# Mutational analysis of a minibinder against 8-oxo-dGTP diphosphatase

The target was 8-oxo-dGTP diphosphatase from a Planctomycetota bacterium: MTAPGISPDSPGGRPHAEVVAGALVRDGACLLCQRPGGSNMAGHWEFPGGKVKEGETLEEALRRELEEELGIEVSVGERLSTLEYSYPHLDITLHLFRCGEFEGEPRELYHTAITWLAPAEIDRASLVPSNLPFLDILPRSGEDIPSERP

The starting design was an 87-residue minibinder: QEEEVEFILELLSDEEKEELKKLKKEFADFVEESDDDDDFDEILGFADKIVLQLREHINNYSEVLEGNGFEVSFAVALKVLNAILAQ

Folding the sequences together gives this model.
Amino acid sequence: MTAPGISPDSPGGRPHAEVVAGALVRDGACLLCQRPGGSNMAGHWEFPGGKVKEGETLEEALRRELEEELGIEVSVGERLSTLEYSYPHLDITLHLFRCGEFEGEPRELYHTAITWLAPAEIDRASLVPSNLPFLDILPRSGEDIPSERP
Amino acid sequence: QEEEVEFILELLSDEEKEELKKLKKEFADFVEESDDDDDFDEILGFADKIVLQLREHINNYSEVLEGNGFEVSFAVALKVLNAILAQ
């Protein structure tokens, strides 16, 4: 009889995902996207992005996600932040990239709505919790978003 | 920040903590039933819902927290959540 007590939280260990998000910047504003109806966190706003798939670089994943969700081709800029979250049953590494250059006009291909807001105009209560730390690193105007790298 | 986490843990009721533990079980079932590649946005969304529920409970104590000079960041909330769920 094995000793009872501690069991792993999930089969095969704790899952971990790499996640990318884009701060699309135009005229001092960032593009915020509203999560679709019927989804978890429906109606809350987020910076667009998604999970990195096996075999992708972070840049490749972000370009793919923004094309799929918004119909644009981005030039992925500087990484503004990397955050690690330990949720129950899920660890993530979340990377935010500056995306100041892109081709096409963003469209609601996935999201219920999209809108341009200066970071200071973003209502924290409307934002998905995982994106809240982004507001601590973005300037009040998106045009002044600092570089993380030399 | 450990001081803030311990303070909040003592403020939360047993009922509030048990509610979050129930949500953890629901989340575990949701993850098990989901396809990590196809459903990841929903998995992360569920995780964020649990954090929001905790923040709603914490908000019931906003006057006490403000009176003690505590501002509950996302990082603090997540640490509180994980501490509850480890109990």

The site comprised target Y85 to I92, a neighbouring surface around target A17, V19 and K51, a loop bearing target N40 and M41, and a helical region around target P129. The binder approached it with helices 2, 3 and 4. Every structure and outcome described here was computed, and none was measured. Below, residues belong to the binder unless labelled as the target's, and each variant is compared with the parent sequence, the best design at that point.

## 1. A75N

A75N, in helix 4, was predicted to be neutral and was not retained. Alanine had no consistent target contact, and asparagine only grazed target Y85, suggesting a peripheral position.

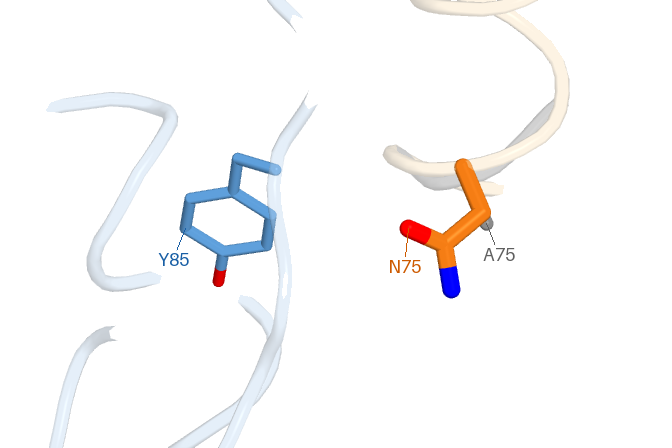
A75N beside target Y85, with the old side chain in gray, the new in orange and the target in blue. The close-ups each come from a single predicted structure, whose polar contacts are dashed; only those that persist from model to model count as bonds in the text.

## 2. A47V

In helix 3, A47V was predicted to be deleterious. Valine kept alanine's packing against target Y87 and reached target P88, but V51 lost contact with that tyrosine. The branched side chain may have crowded a closely fitted spot.

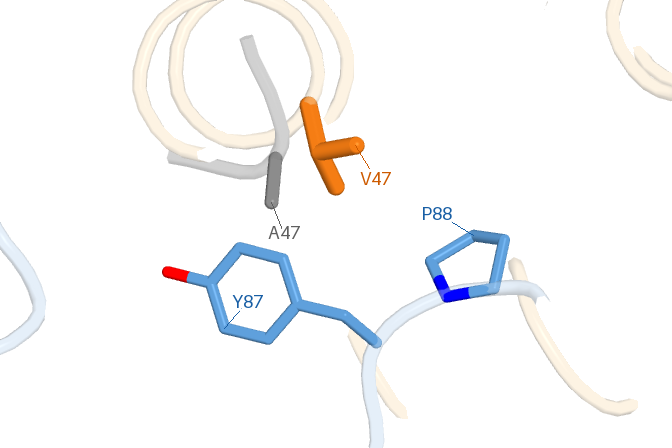
A47V with target Y87 and P88.

## 3. L81V and N82I

The helix 4 mutations L81V and N82I were predicted to be severely damaging together. Valine no longer reached target P88, while isoleucine replaced a hydrogen bond to the target S86 backbone with packing against target Y85 and S86. Either loss, or the poor helix propensity of both β-branched residues, could have been responsible.

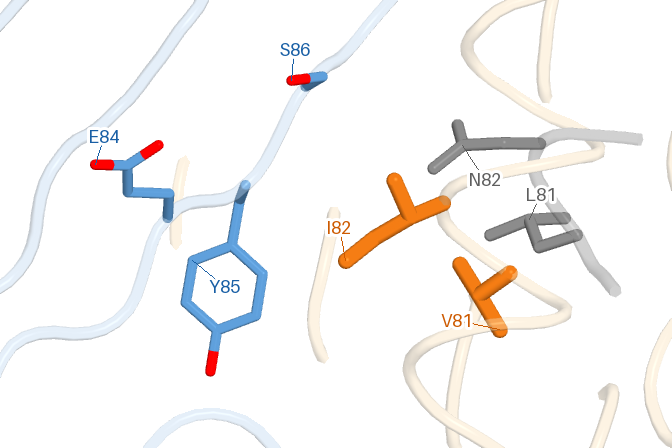
L81V and N82I near target E84, Y85 and S86, with the old binder overlaid on the new pose.

## 4. R55F

R55F, in helix 3, was predicted to be beneficial and entered the parent sequence. Arginine had no stable partner on the target, whereas phenylalanine rested against target L132. Covering this hydrophobic side chain probably extended the nonpolar interface.

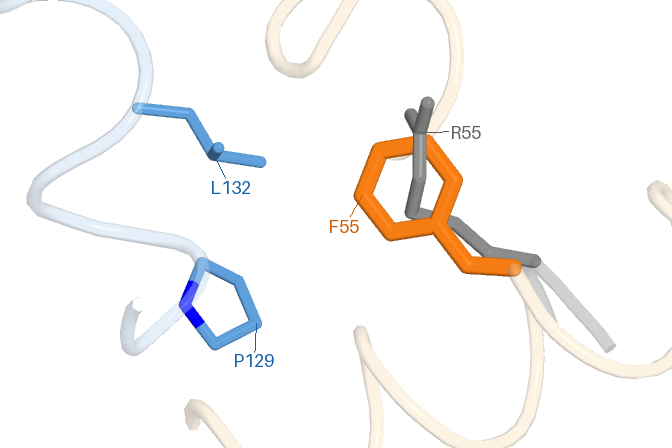
R55F with target P129 and L132.

## 5. V51E

The prediction for V51E, also in helix 3, was strongly deleterious. Valine had contacted target Y87 and P129; glutamate kept only the proline, and L44 also lost the tyrosine. Placing an unpaired carboxylate among these rings probably carried a large desolvation cost.

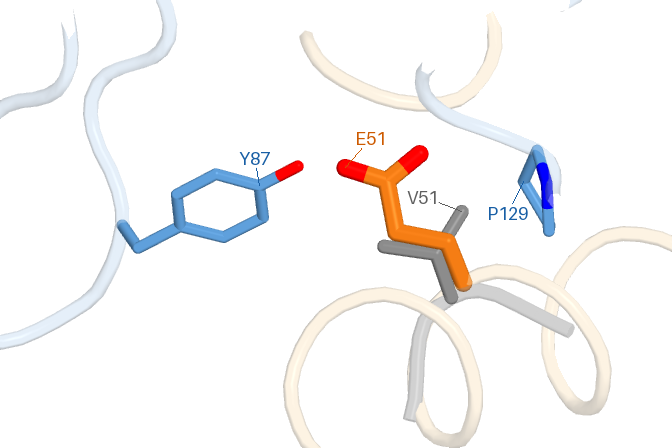
V51E with target Y87 and P129.

## 6. A28V and F40Q

Combining A28V in helix 2 with F40Q in helix 3 was predicted to be highly damaging. Position 28 still touched target H89, although K24 and F27 no longer did. Glutamine hydrogen-bonded to target K51 and the target P4 backbone, but gave up phenylalanine's packing against target A17, V19 and L90. Lost hydrophobic burial is a plausible cause, though neither mutation was tested alone.

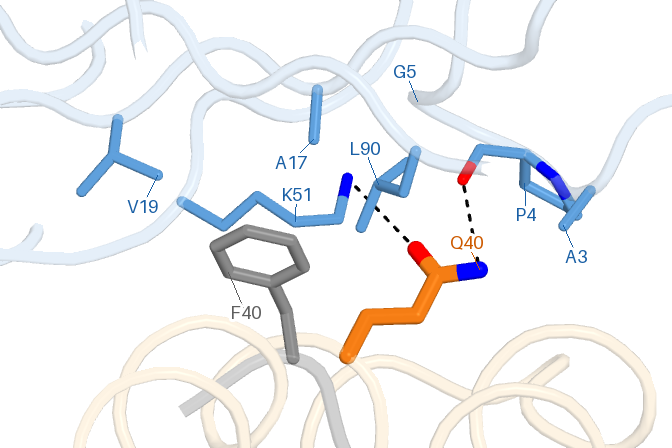
F40Q with target P4, A17, V19, K51 and L90.

## 7. K49R and V51T

K49R and V51T, both in helix 3, were jointly predicted to be deleterious. Arginine preserved the hydrogen bond to target N40 and added packing against target M41. Threonine lost contact with target Y87, and D48 lost its hydrogen bond to the same residue. The resemblance to V51E points to polarity at position 51, without excluding an effect of K49R.

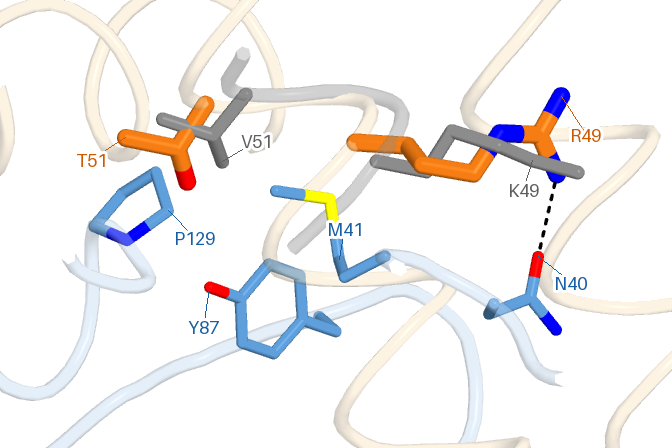
K49R and V51T with target N40, M41, Y87 and P129.

## 8. D36F

D36F, in the loop before helix 3, was predicted to be advantageous and was carried forward alongside R55F. Aspartate had touched only target I6. Phenylalanine lay against target P15, H16, A17, K51 and L90, and F27 also gained contact with that leucine. The ring appeared to enlarge the hydrophobic cluster around F40.

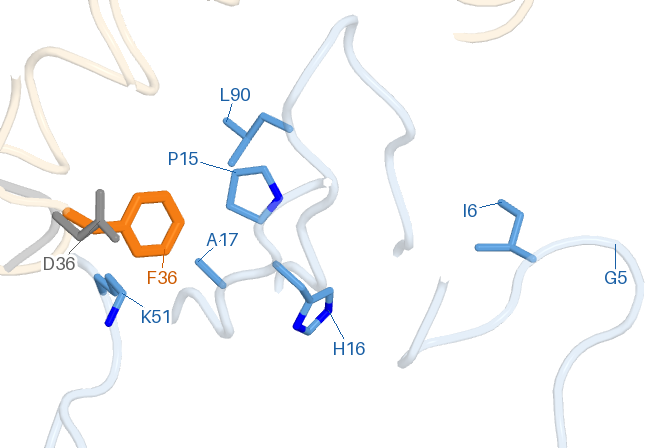
D36F with target I6, P15, H16, A17, K51 and L90.

## 9. K24H and L44V

The variant carrying K24H in helix 2 and L44V in helix 3 was predicted to be damaging. Histidine kept contact with target H89, added a hydrogen bond to it and reached target P88. Valine retained target I92 but fell short of target Y87. That loss may have outweighed the histidine's new contacts, although the effects could not be separated.

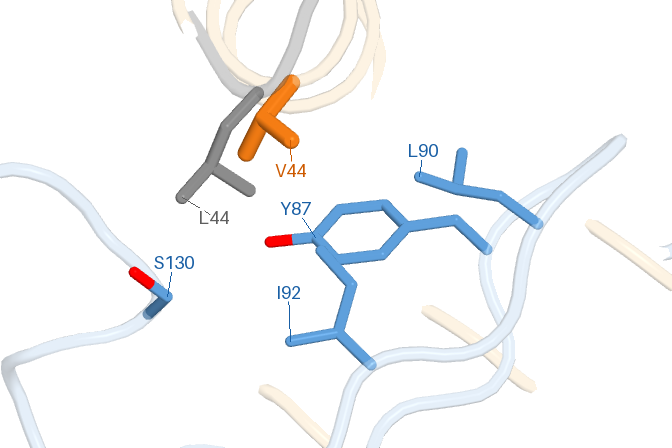
L44V with target Y87, L90 and I92.

## 10. L78V

Shortening a helix 4 side chain through L78V was predicted to be deleterious. Leucine had packed against target Y85 and Y87, whereas valine merely brushed target S86 and Y87. Leucine's length was probably needed to engage both tyrosines.

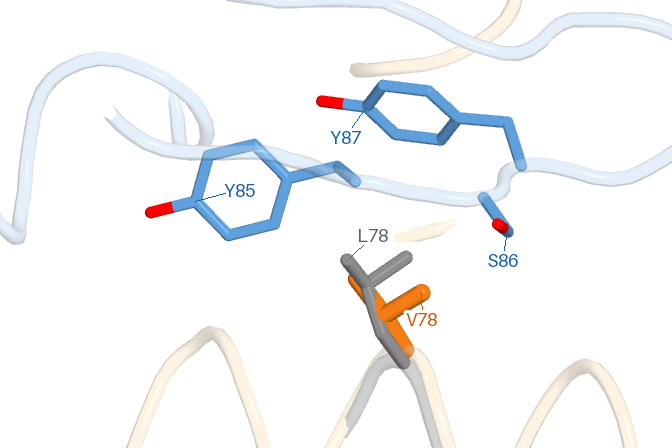
L78V with target Y85, S86 and Y87.

## 11. K49Y

K49Y, in helix 3, was predicted to be tolerated but was not adopted. Tyrosine exchanged lysine's hydrogen bond to target N40 for packing against target M41, apparently an even trade.

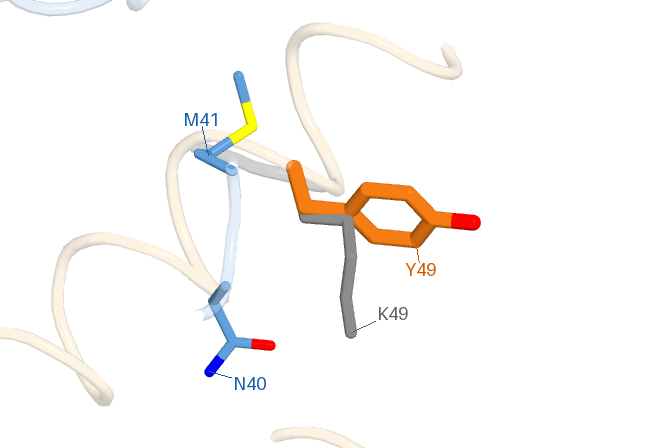
K49Y with target N40 and M41.

## 12. D48A

The helix 3 mutation D48A was predicted to be strongly deleterious. Aspartate had hydrogen-bonded to target Y87 and to both the side chain and backbone of target S130, while packing against target M41, P129 and S130. Alanine kept only the methionine contact, and the salt bridge from E42 to target R35 also disappeared. The carboxylate probably anchored the helix through bonds that a methyl group cannot form.

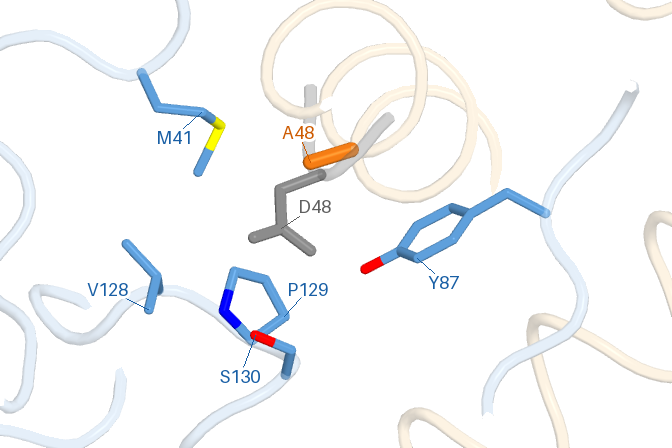
D48A with target M41, Y87, P129 and S130.

## 13. F46M and F55M

Together, F46M and F55M in helix 3 were predicted to be neutral, leaving the parent sequence unchanged. Position 46 remained in marginal contact with target N40, and M55 packed against target L132 as phenylalanine had. Position 55 therefore seemed to need hydrophobicity more than aromaticity.

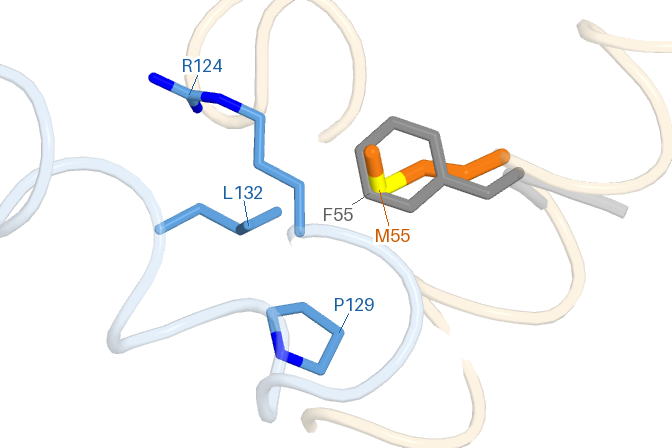
F55M with target R124, P129 and L132.

## 14. L52R and V72A

Pairing L52R in helix 3 with the loop mutation V72A was predicted to be severely damaging. Arginine abandoned leucine's contact with target M41, touching target P129 and hydrogen-bonding to the backbone of target A125 and L127. Position 72 had no persistent target contact in either form. A partly buried charge, or looser packing within the binder, might have contributed, but the contacts did not settle the cause.

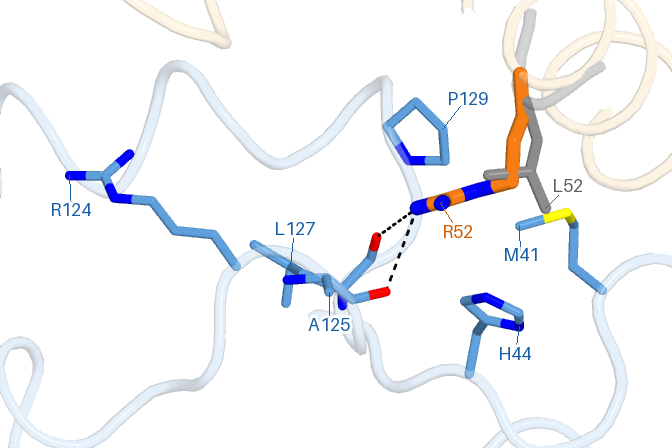
L52R with target M41, A125, L127 and P129.

## 15. A47Q

A47Q, in helix 3, was predicted to be highly deleterious. Glutamine stayed against target Y87 and gained a hydrogen bond to the target H89 backbone, but F27 lost target P88 and L90, and A28 lost target H89. As with A47V, extra bulk seemed to disturb neighbouring contacts.

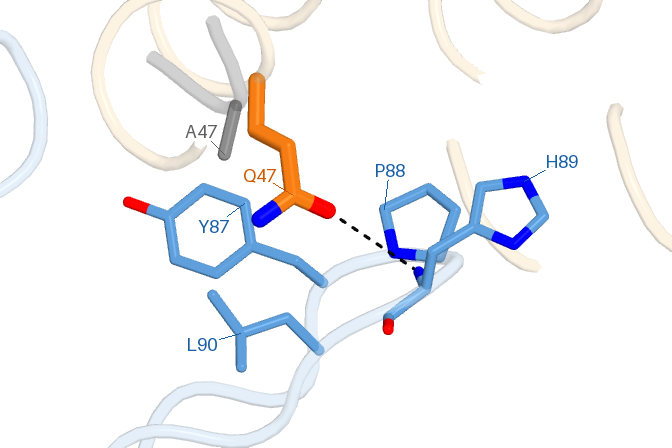
A47Q with target Y87, P88, H89 and L90.

## 16. K24I and L52F

K24I in helix 2 and L52F in helix 3 were predicted to be beneficial as a pair, and both were kept. Isoleucine packed against target P88 instead of target H89, while phenylalanine retained target M41 and added target H44. D41 also gained a salt bridge to target R35 and a hydrogen bond to target Y110, although it approached the like-charged target E46. Better nonpolar packing may explain the gain, which could not be assigned to either mutation alone.

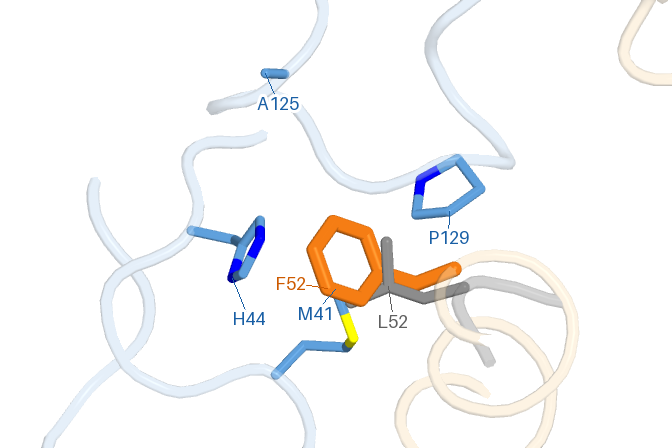
L52F with target M41 and H44.

## The final design and the target's preferences

The best design carried K24I, D36F, L52F and R55F, and was predicted to be far superior to the start, with a confidently modelled interface: QEEEVEFILELLSDEEKEELKKLIKEFADFVEESDFDDDFDEILGFADKIVFQLFEHINNYSEVLEGNGFEVSFAVALKVLNAILAQ

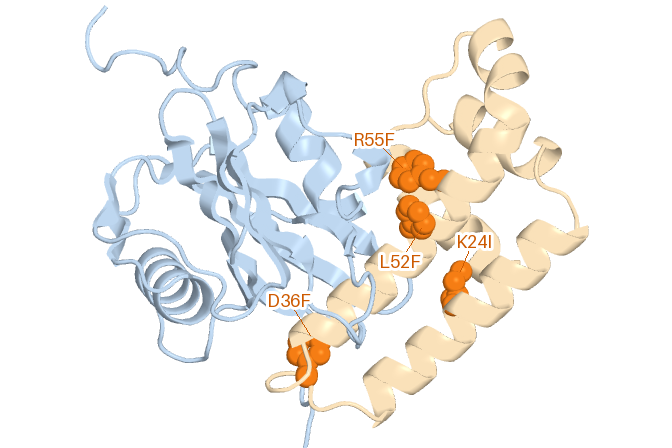
The final complex, with the target in pale blue, the binder in pale orange and the mutated side chains as orange spheres.

The predictions favoured an interface centred on target Y87, P129 and S130, with a hydrogen-bonding aspartate at binder position 48, a small alanine at 47, a nonpolar valine at 51 and a leucine at 78. F74 also packed there but was never varied. Around this centre, they favoured large hydrophobic residues: phenylalanine at 36 against target A17 and L90, and phenylalanine or methionine at 55 against target L132.

Paired mutations gave less direct support for I24, F40, L44, F52, L81 and N82, while positions 46, 49 and 75 each accepted a substitution. The predictions disfavoured added bulk at 47, polarity at 51, removal of the carboxylate at 48 and shortening of the interface leucines. New hydrogen bonds did not rescue variants that had lost hydrophobic packing.